# Mutations in a minibinder modelled against 2-iminobutanoate/2-iminopropanoate deaminase

The target was 2-iminobutanoate/2-iminopropanoate deaminase.

Target sequence: MKEAVLTSNAPQPIGPYSQAVLSKGILYISGQLPLNPNTNKLAIGIEDQARQCLENLKHILIEKGLEMNSVLKTTIFVTDLSDFQTVNEIYAEYFSKPFPARSTIQVAELPMNAMIEIELMAEVKR

Starting binder sequence: GKTRYEKYAEKYVKYSIPEAIKELRRHVPSEWVDEQLRNLKRLGVSEEKARNAIALAIALALAR

Predicted starting complex, target first:
């Protein structure tokens, strides 16, 4: 049976979705917009937006006692793939070998005119 | 310049929590509003965090 996961240290959901769900040892985390969870303002610029998305994800992982090395798969959504090198440099600060599997996709638009959104799945150890 | 989301969020963060909730219910089904409020209560967030969360929810509903 799936379990909803929620922390105040990431942006709060409103609508028919959970911040994350845990089922059968896998934590599925909803896509994180680059919102500061205390002010709910978007970070400014692609570097700070990427960092804010990753910080939001990290805080949700911490709610279940997990670290970034538990992450199995990430998906990165950007509105402009020319930002990919910058995003990749920030991303690399958060992961170590063996790296998660990854998709990076350019989309037409993200909510709030964000430049980037990141979702991930992580393994929960017993 | 500021986006429509930012303009709405700045406006509604100035509302009292009861007024912001009333406004949110005009735009978002009450079931979802009630769930958000239950979650904020369970998490024990500060008044400031609650104001920001409710204001953002209104901004998302209004700004597309």
């Amino acid at each position: 049976m799936k379990e909803a996961v929620l922390t105040s240290n990431a942006p709060q959901p409103i609508g028919p979705y959970s911040q994350a769900v845990l089922s059968k040892g896998i934590l599925y985390i909803s896509g994180q917009l680059p919102l500061n969870p205390n002010t709910n303002k978007l970070a400014i610029g692609i570097e700070d937006q990427a960092r804010q998305c990753l910080e939001n994800l990290k805080h949700i992982l911490i709610e279940k006692g997990l670290e970034m090395n538990s992450v199995l798969k990430t998906t990165i959504f950007v509105t402009d793939l020319s930002d990919f090198q910058t995003v990749n440099e920030i991303y690399a600060e958060y992961f170590s070998k063996p790296f998660p599997a990854r998709s990076t996709i350019q989309v037409a638009e993200l909510p709030m005119n964000a430049m980037i959104e990141i979702e991930l799945m992580a393994e929960v150890k017993r | 310049g500021k986006t429509r989301y930012e303009k709405y969020a700045e406006k509604y963060v100035k509302y009292s929590i009861p007024e912001a909730i009333k406004e949110l219910r005009r735009h978002v089904p009450s079931e979802w509003v009630d769930e958000q409020l239950r979650n904020l209560k369970r998490l024990g967030v500060s008044e400031e965090k609650a104001r920001n969360a409710i204001a953002l929810a209104i901004a998302l509903a209004l700004a597309r």

All structures were computed rather than measured, so every effect on binding is a prediction.

(1) The mutation of N to F at binder position 39 was predicted to weaken the interaction relative to the template, meaning the best design so far and here the starting sequence. In helix 3, N39 had rested against target L6. An aromatic ring might have suited a leucine neighbour, but the mutant could not be placed reliably on the target, and N39 was kept.

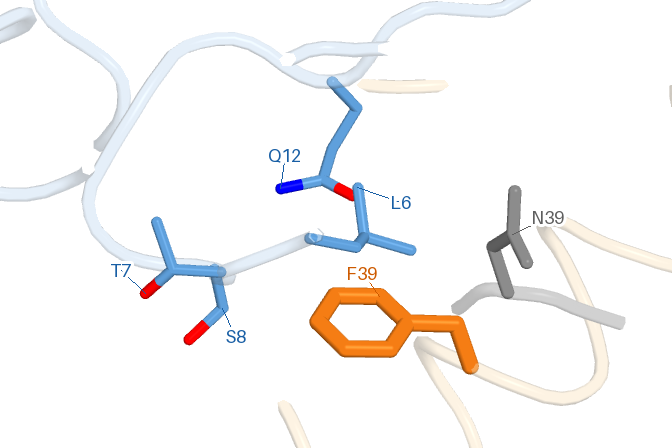
N to F at position 39 near target L6, T7, S8 and Q12, with the old side chain in gray, the new one in orange and target residues in blue. In every panel, a dashed line is a polar contact in that particular model; the text counts only contacts that most of the models share.

(2) With L to A at position 43, the modelled association seemed to deteriorate. L43, in helix 3, had covered target L6, T7 and S8. The mutant had no dependable bound structure, possibly because a methyl group was too short to cover that stretch of loop. The template was unchanged.

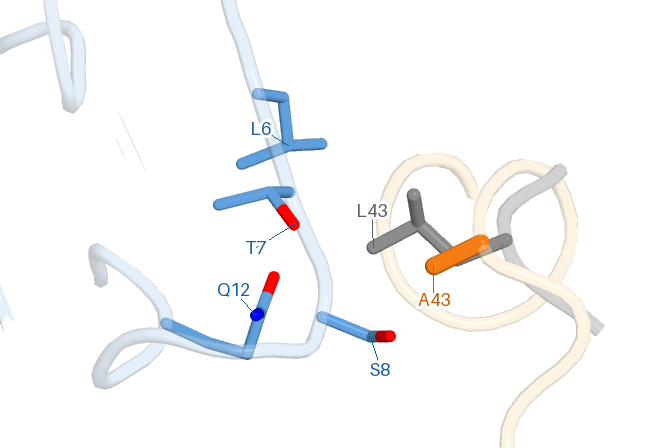
L to A at position 43, overlaid on the template's pose, with target L6, T7, S8 and Q12.

(3) Predicted binding under L to P at position 43 was impaired, and the binder's placement was again uncertain. Like alanine, proline probably could not replace the leucine against target L6, T7 and S8. Lacking a backbone amide hydrogen, it may also have disturbed helix 3. L43 was retained.

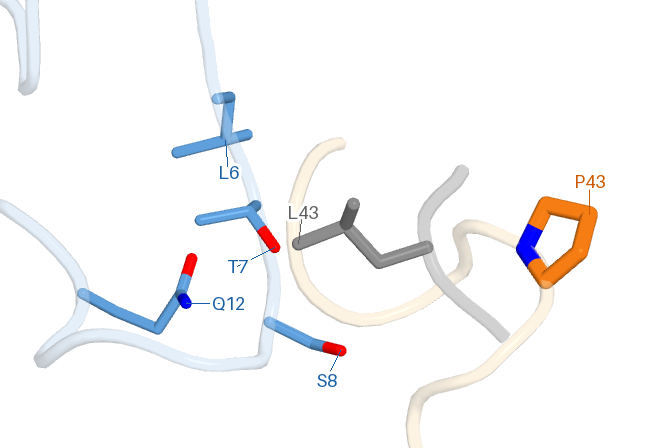
L to P at position 43, overlaid on the template's pose, with target L6, T7, S8 and Q12.

(4) The mutation of W to Y at position 32 left the predicted interaction about the same. Both side chains lay against target G15 and P16 from helix 3. Glycine and proline offer a surface that often suits a flat ring, and the smaller ring apparently served as well as the larger. The template kept W32.

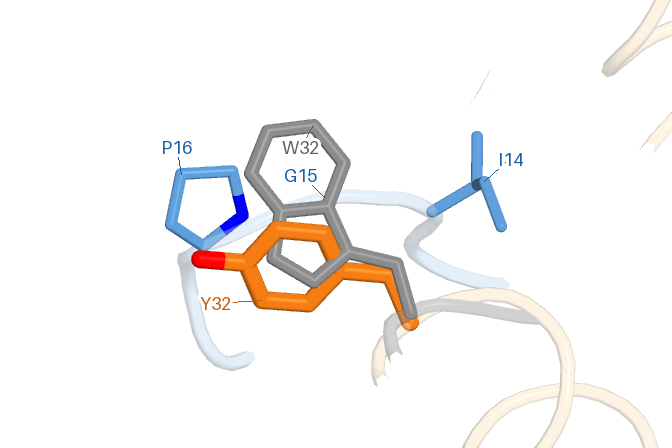
W to Y at position 32, with target I14, G15 and P16.

(5) With A to Y at position 57, the computed association appeared to worsen. A57, in helix 4, had sat against target I14. An alanine in direct contact suggests a close approach of the helix, so tyrosine may have had too little room, although no trustworthy complex was obtained to confirm this. The mutant was set aside.

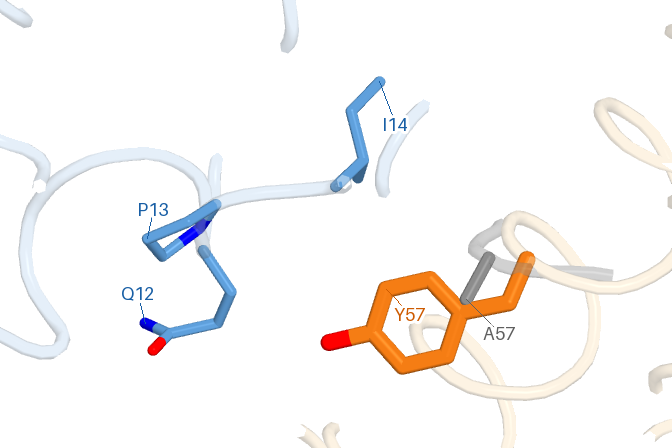
A to Y at position 57, with target Q12, P13 and I14.

(6) Binding under Y to W at position 5 was predicted to be impaired. Y5, in helix 1, had packed against target M112 and hydrogen-bonded to its backbone. Tryptophan is bulkier and lacks the hydroxyl, which may explain why the mutant found no well-defined position on the target. Y5 stayed.

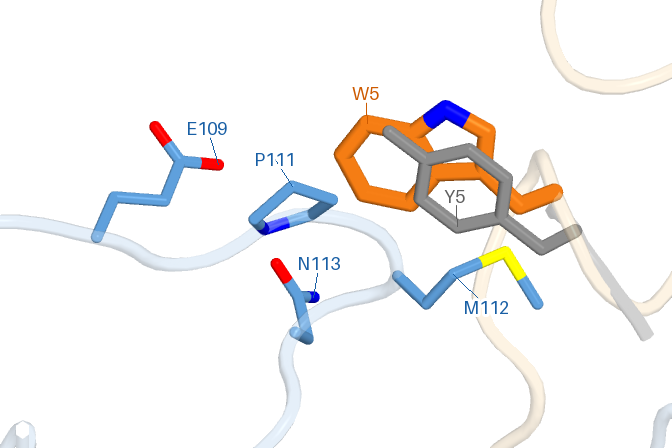
Y to W at position 5, with target E109, P111, M112 and N113.

(7) The mutation of N to V at position 39 weakened the modelled interaction and was not adopted. The contact of N39 with target L6 gave way to an uncertain binding arrangement. Since both a small and a large hydrophobic residue had fared worse, the polarity or shape of asparagine probably mattered more than size alone.

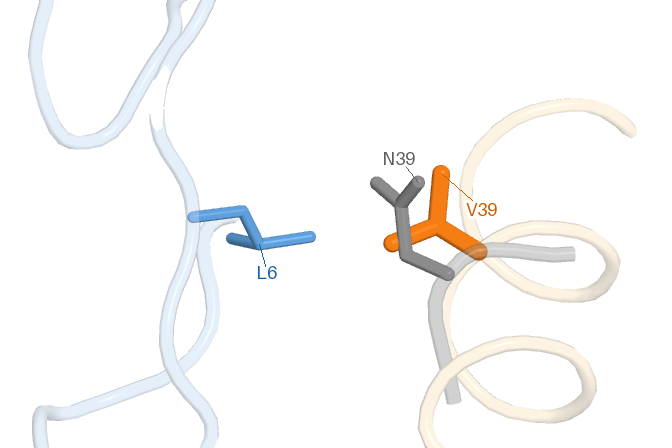
N to V at position 39, with target L6.

(8) With Y to R at position 5, V to W at position 28 and L to N at position 43, the predicted association seemed to deteriorate. In the template, Y5 had engaged target M112, the loop residue V28 had met target I14, and L43 had covered target L6 to S8. No reliable complex emerged. Losing Y5 and L43 was plausibly costly, given the earlier single mutants, but the effects could not be separated. None of these mutations was kept.

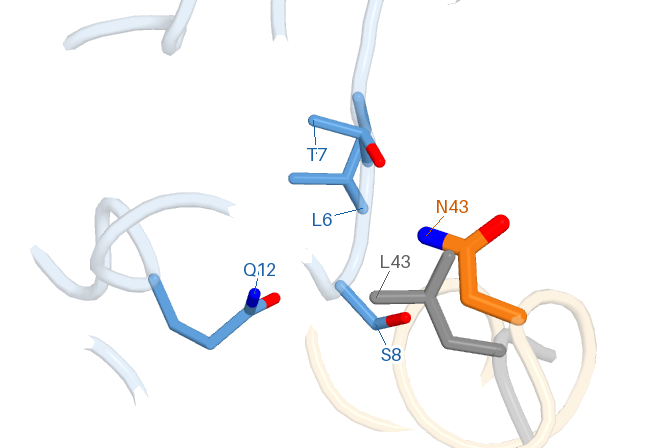
L to N at position 43, with target L6, T7, S8 and Q12.

(9) Computed binding under V to M at position 33 was impaired. V33, in helix 3, had only grazed target I14, and the mutant's orientation on the target was unresolved. The contacts did not explain the loss, and the template stood.

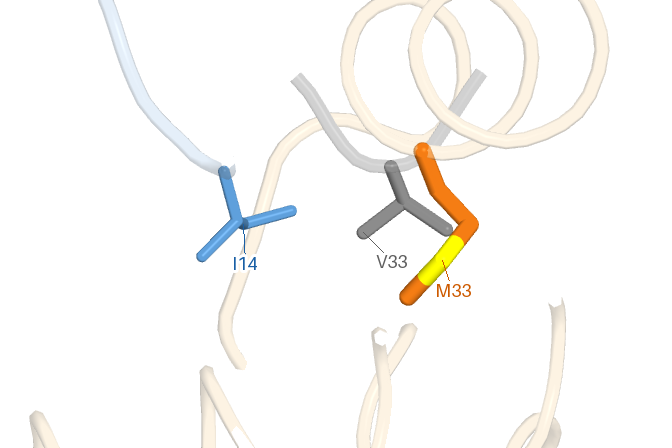
V to M at position 33, overlaid on the template's pose, with target I14.

(10) The mutation of A to Q at position 9 was predicted to strengthen the interaction. A9, in helix 1, had made no persistent contact, whereas Q9 formed a hydrogen bond to the backbone of target N40. The longer side chain and its terminal amide apparently reached a polar group that alanine could not. This mutant became the template.

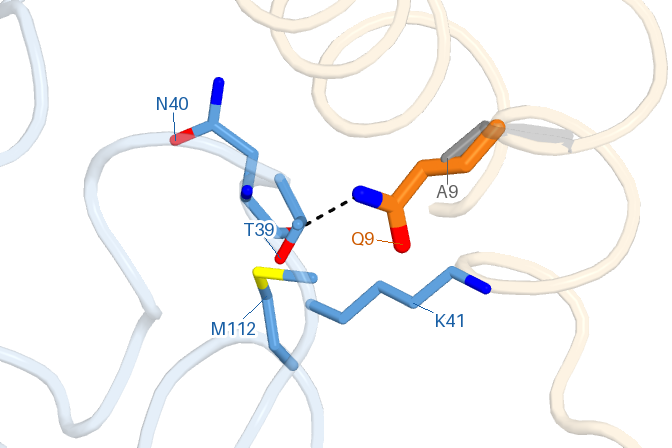
A to Q at position 9, with target T39, N40, K41 and M112.

(11) With W to Y at position 32, now made alongside Q9, the modelled association seemed to hold. Tyrosine again reproduced the packing of tryptophan against target G15 and P16, supporting the view that either ring suited this surface. The template did not change.

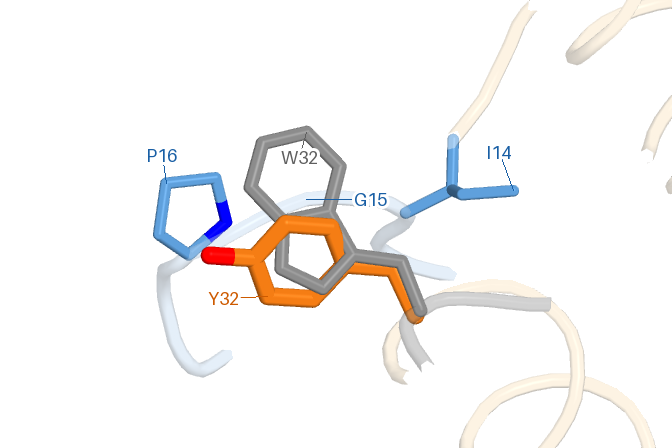
W to Y at position 32, with target I14, G15 and P16.

(12) Binding under Y to W at position 5, L to Q at position 40 and K to S at position 49 was predicted to be impaired. Y5 had lain against target M112, while L40, in helix 3, had only brushed target Q12. K49, in helix 4, had hydrogen-bonded to the backbone of target S8 and had both bonded to and packed against target N38. Serine was probably too short to bridge those loops, but W5 had already been unfavourable alone, and the mutant gave no credible structure from which to assign the loss. It was discarded.

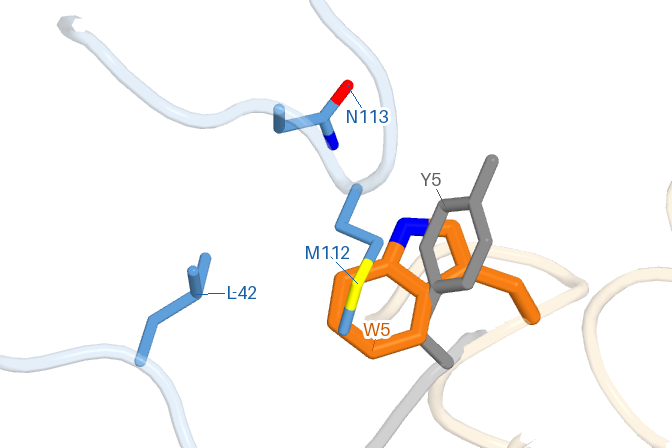
Y to W at position 5, with target L42, M112 and N113.

(13) The mutation of V to F at position 28 strengthened the computed interaction. V28 had packed against target I14 from a binder loop, yet F28 made only glancing contact with it, so direct packing did not account for the gain. Nearby, binder W32 left target P16, met I14 and gained a hydrogen bond to the backbone of G15. Binder Y5 recovered its bond to the backbone of target M112, which the template lacked. Meanwhile, binder Q36 lost its packing against target I14, and the backbone of binder N52 lost a bond to target N40. The benefit may have come from this wider readjustment. F28 was carried forward.

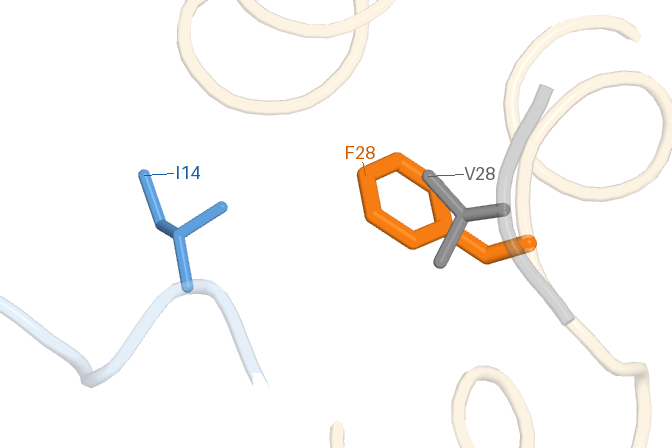
V to F at position 28, with target I14.

(14) With Q to Y at position 9, R to E at position 42 and I to M at position 54, the predicted association seemed to deteriorate sharply. Q9 had bonded to the backbone of target N40, whereas R42 in helix 3 had scarcely reached target L6 and I54 in helix 4 had made no lasting contact. The mutant could not be positioned with confidence. Loss of the amide, the charge reversal or altered packing within the binder could each have contributed. The template was retained.

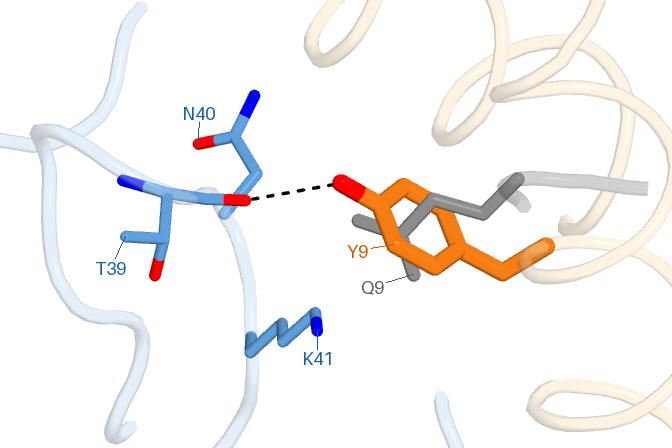
Q to Y at position 9, with target T39, N40 and K41.

(15) Modelled binding under Q to W at position 9 was severely impaired, and no convincing complex remained. On this template, the large, rigid indole probably fitted poorly where the flexible glutamine had bonded to the backbone of target N40. Q9 was kept.

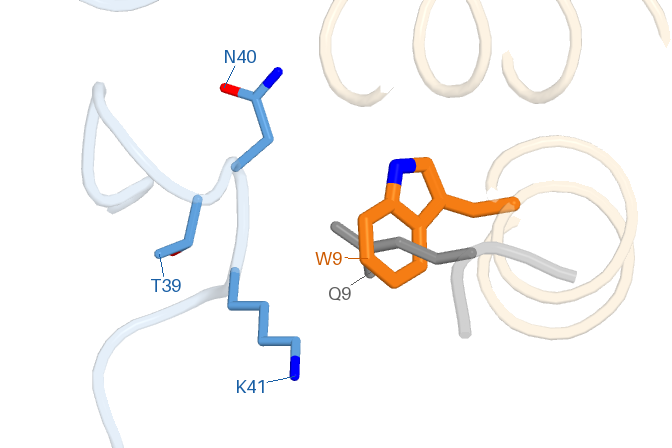
Q to W at position 9, with target T39, N40 and K41.

(16) Together, W to F at position 32, Q to F at position 36 and L to G at position 56 were predicted to strengthen the interaction greatly. W32 had contacted target I14 and G15 and bonded to the G15 backbone, while F32 lay over G15 and P16. In the same helix, Q36 had hardly touched target P13, while F36 packed against target Q12 and I14. In helix 4, L56 had contacted target I14, L35, N40 and M112, while G56 only skimmed N40. Elsewhere, binder Y5 gained packing against target L35 and L42, and its hydrogen bond moved from the backbone of target M112 to that of N40. Binder Q9 lost its bond to target N40, and binder L40 lost its packing against target Q12. Removing the leucine may have let the target settle closer to Y5 while the phenyl rings covered the loop around target I14, but no mutation was tested alone. All three entered the template.

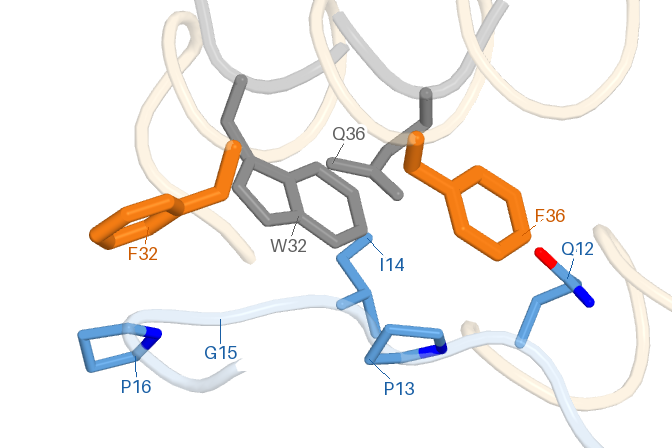
W to F at position 32 and Q to F at position 36, with target Q12, P13, I14, G15 and P16.

(17) With Q to F at position 9, the computed association seemed to hold. In this template Q9 had bonded to the backbone of target T39, and F9 instead rested against target N40 and K41, perhaps offsetting the lost bond. Aromatic residues were thus not excluded here, and the earlier loss with tryptophan may have reflected its size or the different template. Q9 was retained.

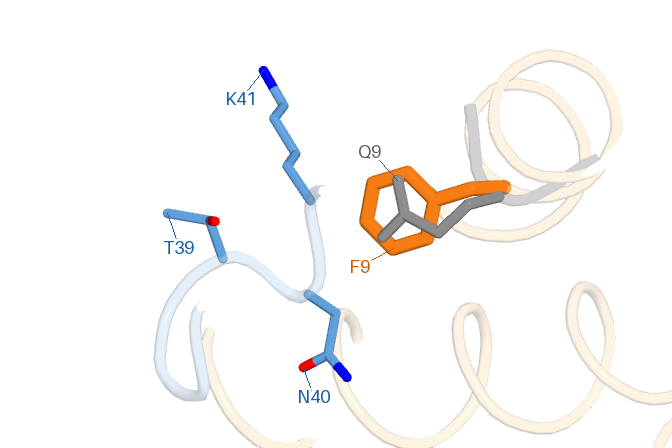
Q to F at position 9, with target T39, N40 and K41.

The best design overall was mutant 16, which combined Q9, F28, F32, F36 and G56. Its predicted binding was far better than that of the starting design, and its interface was modelled with confidence.

Final binder sequence: GKTRYEKYQEKYVKYSIPEAIKELRRHFPSEFVDEFLRNLKRLGVSEEKARNAIAGAIALALAR

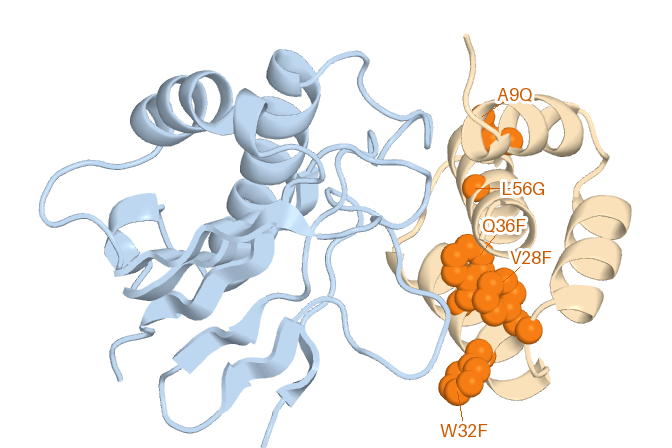
The whole final complex, with the target in pale blue, the binder in pale orange and side chains that differ from the start as orange spheres.

The site consisted of target loops, and the predictions favoured hydrophobic cover for the one spanning Q12 to P16. Binder L24, F28, F36 and the small A57 surrounded target I14 in the final model, and an aromatic ring at position 32 covered target G15 and P16. Binder N39 and L43 were preferred beside target L6. Tyrosine was preferred at position 5, where it bonded to the backbone of target N40 and packed against target L35, L42 and M112, the last also met by binder L60. The polar target stretch from N38 to N40 suited hydrogen-bonding partners, supplied by binder Q9, K49, N52 and the backbone of A53, with K49 also reaching target S8. Phenylalanine was tolerated at position 9 in the final design, and glycine at 56 was supported only in combination with F32 and F36.

On the templates tested, the predictions favoured avoiding tryptophan at binder positions 5 and 9, methionine at 33, hydrophobic replacements at 39, alanine or proline at 43, and a bulky ring at 57.